Nanobody variants against the addiction module toxin RelE

The target is the addiction module toxin RelE from Hyphomicrobiales.

Target sequence: MRAFKTKEFARTARKEGVAVDELRNVVKRTLGGKIDAELGAFLIKQRISQGKGGRRGAHRTIIVFNAKDRLVFVHLFGKSEKANLSTIEERAYKKAAKLIVGLTEDQVQALVHSREWIEIEDDGKEKGLSE

Starting nanobody, numbered sequentially along the chain: DVQLVESGGGLVQAGGSLRLSCAASGFTFSTYDMYWGRQAPGKGREWVSFIDDDGDDTAYASSVKGRFTISRDNAKNTLYLQMNNLKPEDTALYYCAKPRNPLKPFGSYSWGQGTQVTVSS

Co-folded model of the target and the binder:
């Protein structure tokens, strides 16, 4: 199982203070079958903690593409945003999920090389951008 | 270069109709899903409608469903929005949008400058 975040997700997560360890927790929960909501077409909603201080009350909702050998973090809902996709958003994400399922390993590698996707490693290290 | 040019906006009385057009160039229009969005004064952007690349699948915001119809003509590289039974709440800048990367549906879009629709009560 390989896990990735899009460049856009990574930028938003950094701005919002979502630690990479929280993303690893989502990966572990998802592999363990703990899914908050299934949206169809390999899309799931998951909650992540921004936790510290009031950490149980500071959860955010994300959209993750969950296909057999790939997890891709694609969207972080804003903190004031309803964590429900509109019909239009749902169609857009389902279309993207079908394309992601069809990517070859070479195409995935090209996305990682171009930094459009950033790999999340199990051992706590990120490949690509790090600061 | 991708270009999207919206037209057909204007001032209309409540209950009236307008048809918006979006002329597309600089990409293979027939292979892309397309969107209409709008932005009312002092508010954030909202998506209005979606149509897939061959026109078989459409979706609408609940606020416009039953009143607005999205369509496309792939031979003319043109996207349309038929707006019927317009309400003052429909007053906004309307723009068409093309995903820049279909793997990132809310990451980035190409869009034009938009066309103003103003619905007077």

All structures and binding effects described here are predicted by computation, and none has been measured.

Round 1 combines Phe50→Asn in the nanobody's CDR2 with Leu103→Thr in CDR3. Phe50 lies against target Ile88 and Arg91, and binder Leu103 against target Leu99, Ile100 and Leu111. The pair is predicted to weaken binding greatly, so the starting design stays. The variant cannot be placed reliably on RelE. Smaller polar side chains probably cover these largely nonpolar surfaces poorly, though the two effects cannot be separated.

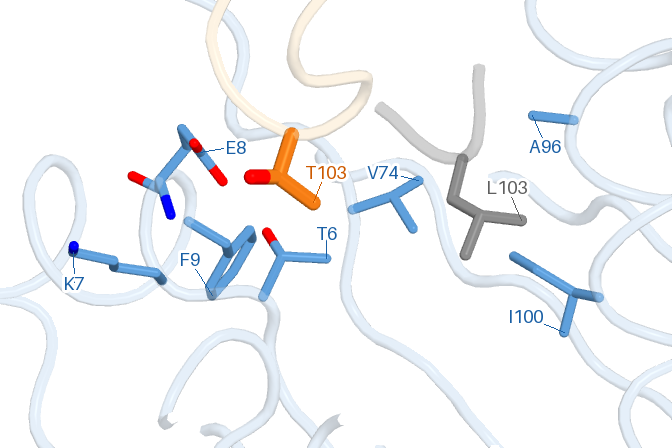
Leu103→Thr overlaid on the earlier pose, with the old side chain gray, the new one orange, and target residues including Phe9, Ala96 and Ile100 blue. Here and below, any dashes link polar atoms that lie close in one sampled model; some don't hold up in repeat predictions, and the text doesn't count them.

Round 2 tests Pro105→Ile in CDR3, where proline rests on target Ala92, Tyr93 and Ala96. The replacement is predicted to be deleterious and is dropped. Its contacts are uncertain, but a branched side chain may fit this helical surface less well than the compact ring.

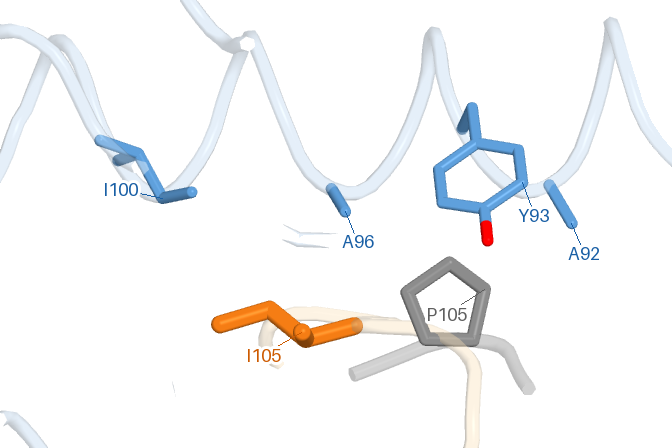
Pro105→Ile overlaid on the earlier pose, with target Ala92, Tyr93 and Ala96.

In round 3, Ala59→Gln changes a CDR2 residue touching target Thr87, Ile88 and Arg91. It is predicted to weaken binding, and alanine stays. No dependable binding geometry emerges, possibly because glutamine needs more room than the site offers.

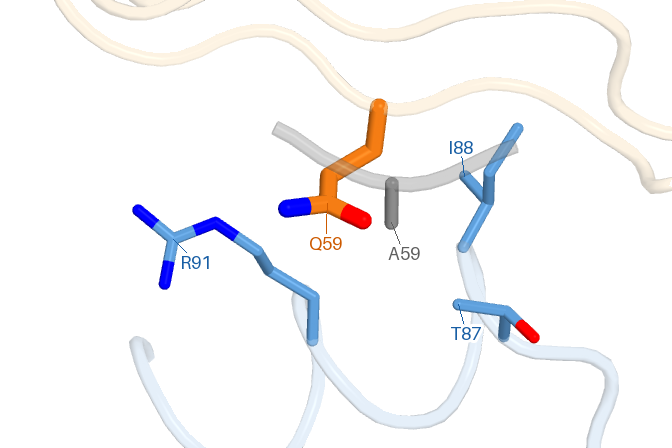
Ala59→Gln beside target Thr87, Ile88 and Arg91.

Round 4 makes Phe106→Gly in CDR3, removing a ring that contacts target Glu89, Ala92 and Tyr93. This is predicted to strengthen binding, and the variant becomes the best design so far. Glycine only grazes Tyr93, so added contact does not explain the gain. Less bulk or more backbone freedom may let the loop settle more comfortably.

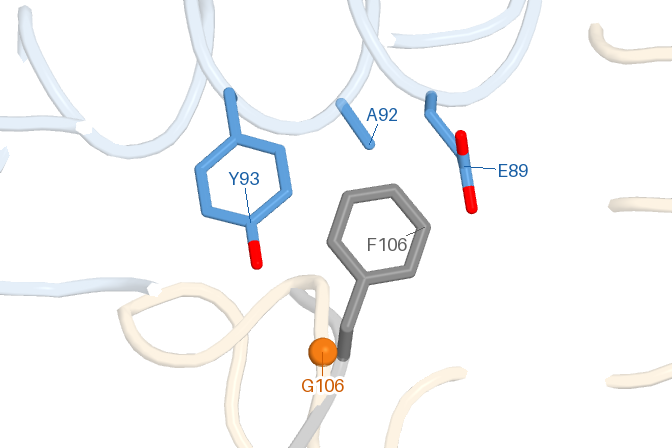
Phe106→Gly beside target Glu89, Ala92 and Tyr93.

Round 5 pairs Asp33→Trp in CDR1 with Asp57→Trp in CDR2. The aspartates form salt bridges with target Lys95 and Arg91, respectively. The combination is predicted to be strongly deleterious and is discarded. The modelled complex is unreliable, but two bulky, uncharged rings plausibly suit this positively charged stretch poorly.

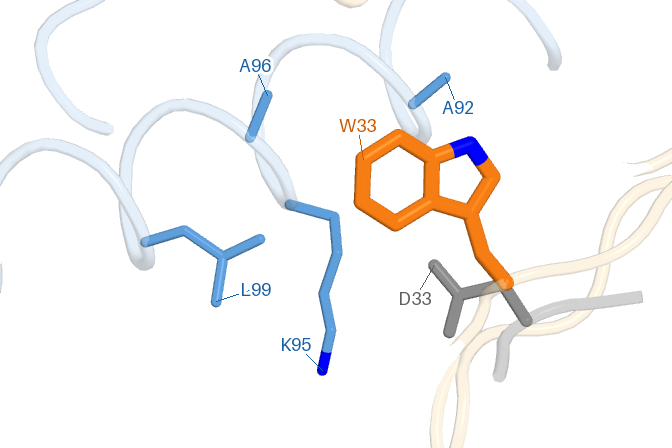
Asp33→Trp near target Ala92, Lys95 and Leu99.

Round 6 introduces Ala59→Lys and Gly106→Leu. Ala59 now touches target Ile88 and Arg91, while Gly106 brushes target Tyr93. Together the replacements are predicted to weaken binding sharply, and neither is kept. The new contacts cannot be assigned. Lysine could crowd or repel Arg91, and leucine could restore unfavorable bulk at position 106.

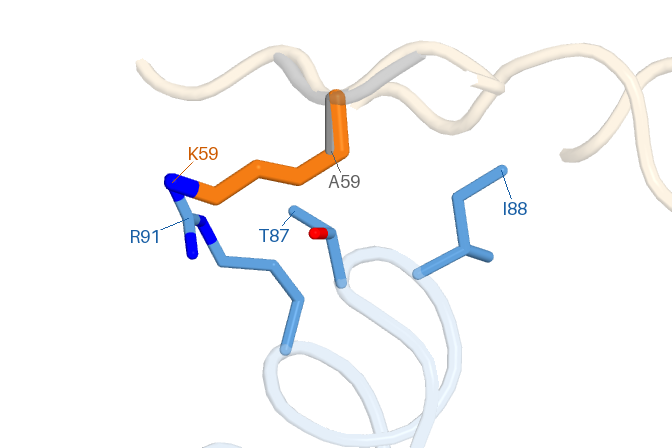
Ala59→Lys overlaid on the earlier pose, with target Thr87, Ile88 and Arg91.

Round 7 tries Pro105→Met at the CDR3 contact with target Ala92, Tyr93 and Ala96. It is predicted to be highly deleterious, so proline remains. The variant's position on the target is uncertain. Since methionine and isoleucine are both nonpolar, proline's shape or its restraint of the backbone probably matters more than hydrophobicity alone.

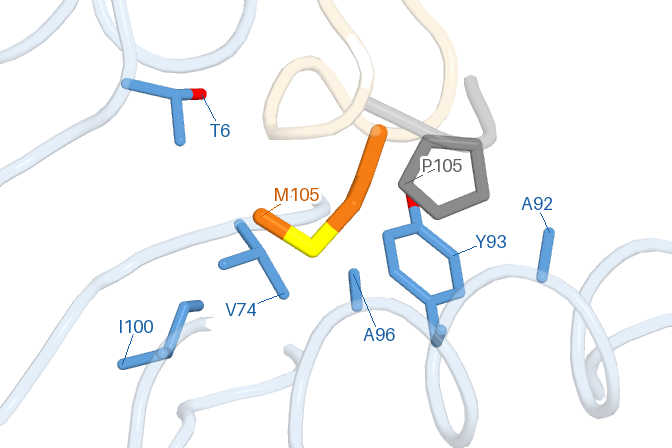
Pro105→Met with target Ala92, Tyr93, Ala96 and Ile100.

Round 8 combines Asp57→Gln, at the salt bridge to target Arg91, with Pro105→Phe, facing target Ala92, Tyr93 and Ala96. The pair is predicted to weaken binding greatly and is set aside. There is no trustworthy arrangement to inspect. The lost charge may contribute, although the earlier rounds suggest that replacing proline could be enough.

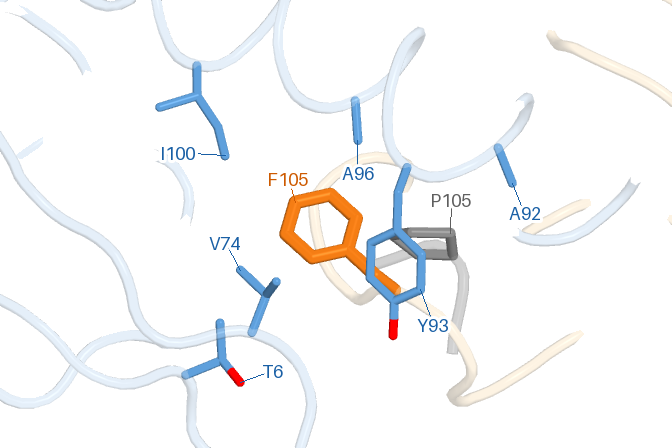
Pro105→Phe with target Ala92, Tyr93, Ala96 and Ile100.

In round 9, Phe50→Ser replaces the CDR2 ring lying against target Ile88 and Arg91. This is predicted to be strongly deleterious, and phenylalanine is retained. Although the new contacts are unresolved, serine is probably too small and polar to cover the isoleucine and the arginine's hydrocarbon stem.

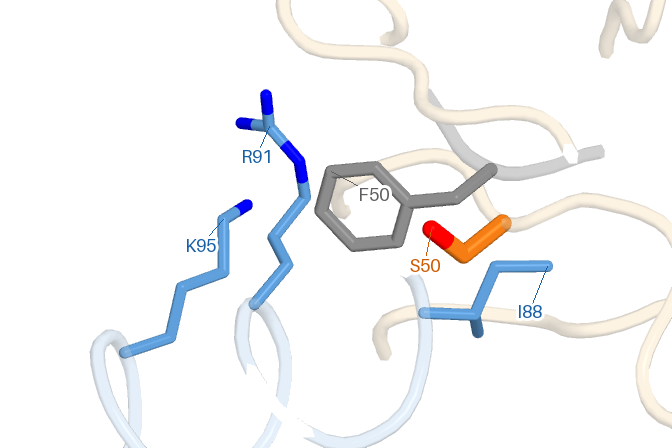
Phe50→Ser near target Ile88, Arg91 and Lys95.

Round 10 tests Asp33→Pro in CDR1, where aspartate lies against target Lys95 and pairs with its charge. The replacement is predicted to be beneficial and joins Gly106 in the best design so far. Proline makes no persistent contact with RelE, but binder Phe50, Asp57 and Ala59 gain packing against target Ala92, Arg91 and Thr87, respectively. The benefit may therefore be indirect, with a compact, rigid residue adjusting how its neighbors meet the helix.

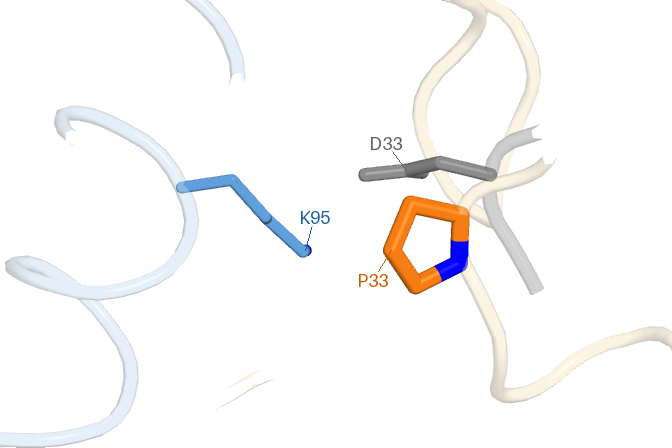
Asp33→Pro with target Lys95.

Round 11 makes Phe50→Leu and Leu103→Ile. At this stage Phe50 touches target Arg91 and Ala92, and binder Leu103 touches target Leu99. The combination is predicted to weaken binding substantially and is not carried forward. The nanobody has no well-defined placement. Both replacements preserve hydrophobic character, suggesting that shape matters at one or both sites.

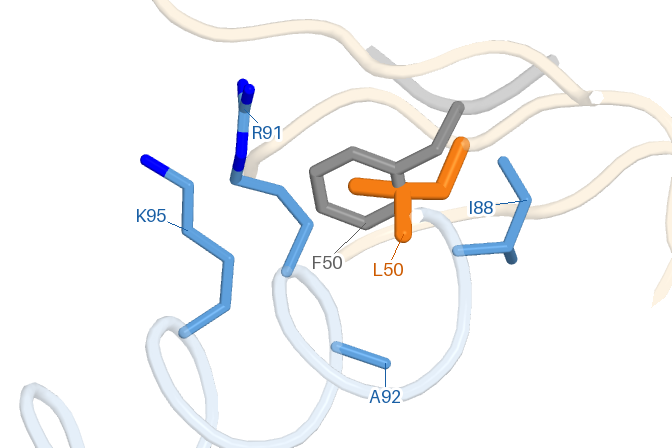
Phe50→Leu beside target Ile88, Arg91, Ala92 and Lys95.

Round 12 applies Leu103→Ala alone, shortening the binder side chain that meets target Leu99. It is predicted to be highly deleterious, so leucine stays. The resulting interface is uncertain, but alanine likely cannot reach the nonpolar patch that leucine covers.

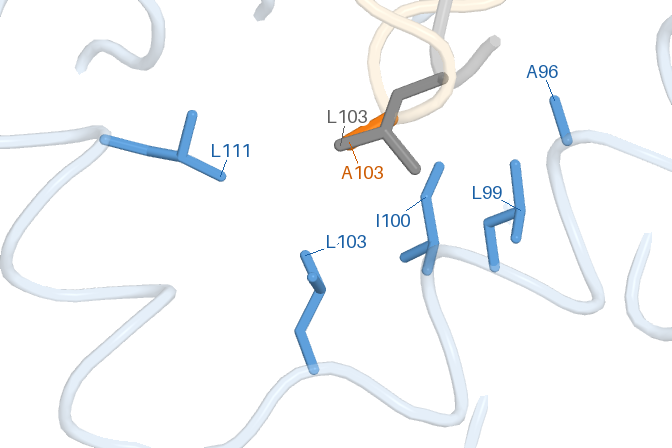
Binder Leu103→Ala with target Ala96, Leu99, Ile100 and Leu111.

In round 13, Asp53→Tyr changes a CDR2 residue that forms a salt bridge with target Lys95. This is predicted to weaken binding greatly and is rejected. Tyrosine's contacts cannot be established. Losing the charge pair is a plausible cause, particularly with Asp33 already gone, and the added bulk may also interfere.

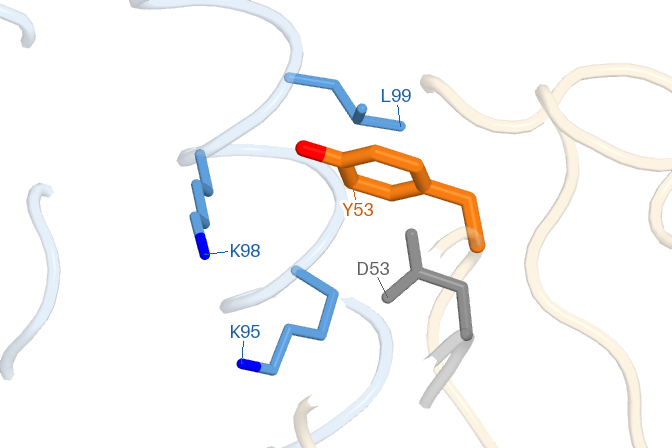
Asp53→Tyr near target Lys95, Lys98 and Leu99.

Round 14 combines Asp54→Gly in CDR2 with Lys104→His in CDR3. Asp54 has no lasting target contact, whereas Lys104 forms salt bridges with target Glu8 and Glu116. The pair is predicted to strengthen binding greatly, and both replacements enter the best design so far. Gly54 also lacks a lasting contact, while His104 nestles against target Thr6, Glu8 and Glu116 and hydrogen-bonds to target Glu8 and Trp117. Elsewhere, the backbone of binder Thr58 gains a hydrogen bond to target Arg91, and binder Arg100 gains a salt bridge to Glu8 while approaching the like-charged target Lys7. Histidine's polar ring may suit this site better than a flexible lysine, but glycine could also help by relaxing CDR2, so the credit belongs to the pair.

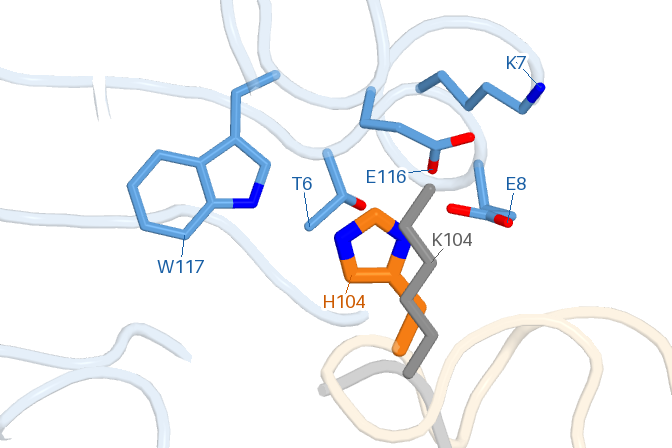
Lys104→His among target Thr6, Glu8, Glu116 and Trp117.

Round 15 tests Arg100→Leu in CDR3. The arginine forms salt bridges with target Glu8 and Glu116 and lies close to target Lys7. The replacement is predicted to be neutral and is not adopted. Leucine does not engage the target consistently, and relief of the repulsion from Lys7 may offset the lost salt bridges.

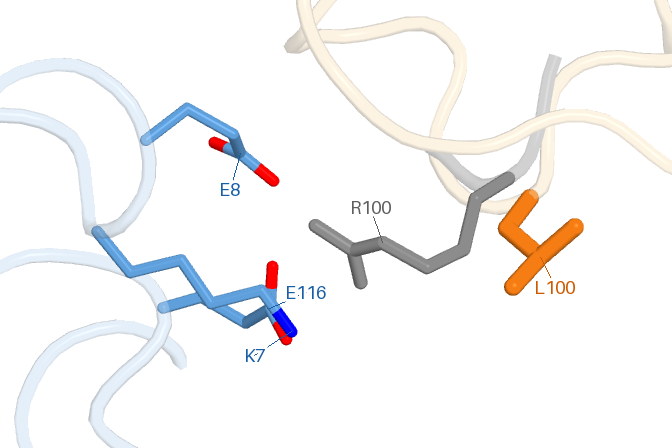
Arg100→Leu near target Lys7, Glu8 and Glu116.

The best design overall is the round 14 variant, carrying Asp33→Pro, Asp54→Gly, Lys104→His and Phe106→Gly. It is predicted to bind far more strongly than the starting design, and its interface is modelled with confidence.

Final sequence: DVQLVESGGGLVQAGGSLRLSCAASGFTFSTYPMYWGRQAPGKGREWVSFIDDGGDDTAYASSVKGRFTISRDNAKNTLYLQMNNLKPEDTALYYCAKPRNPLHPGGSYSWGQGTQVTVSS

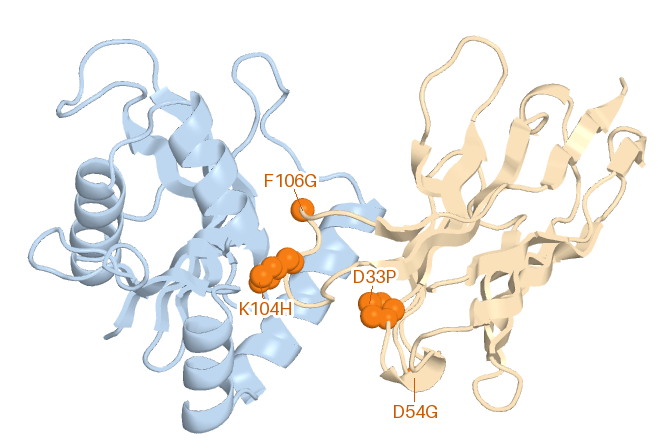
The final complex, with RelE pale blue, the nanobody pale orange, and side chains that differ from the start as orange spheres.

The predictions favor a binder that lays closely fitting nonpolar side chains along the target's helical surface from Ile88 to Leu99. The clearest preferences are an aromatic ring at binder position 50 against target Arg91 and Ala92, leucine at 103 against target Leu99 and Leu111, and proline at 105 against target Ala92, Tyr93 and Ala96. Small residues are favored at 59 and at 106, where the glycine backbone hydrogen-bonds to target Tyr93 in the final model. Binder Tyr35 and Trp47 cover target Ile88, though neither is varied.

Around this core, the favored design pairs binder Asp52 and Asp53 with target Lys95, and binder Asp57 with target Arg91, although only Asp53 is tested alone. Not every salt bridge appears necessary: proline is preferred to aspartate at 33, leucine is tolerated at 100, and histidine at 104, facing target Glu8, Glu116 and Trp117, is favored in combination with Gly54. The predictions argue against shrinking binder Phe50 or Leu103, replacing Pro105, exchanging Asp53 for a bulky neutral residue, or placing large side chains at 59 and 106.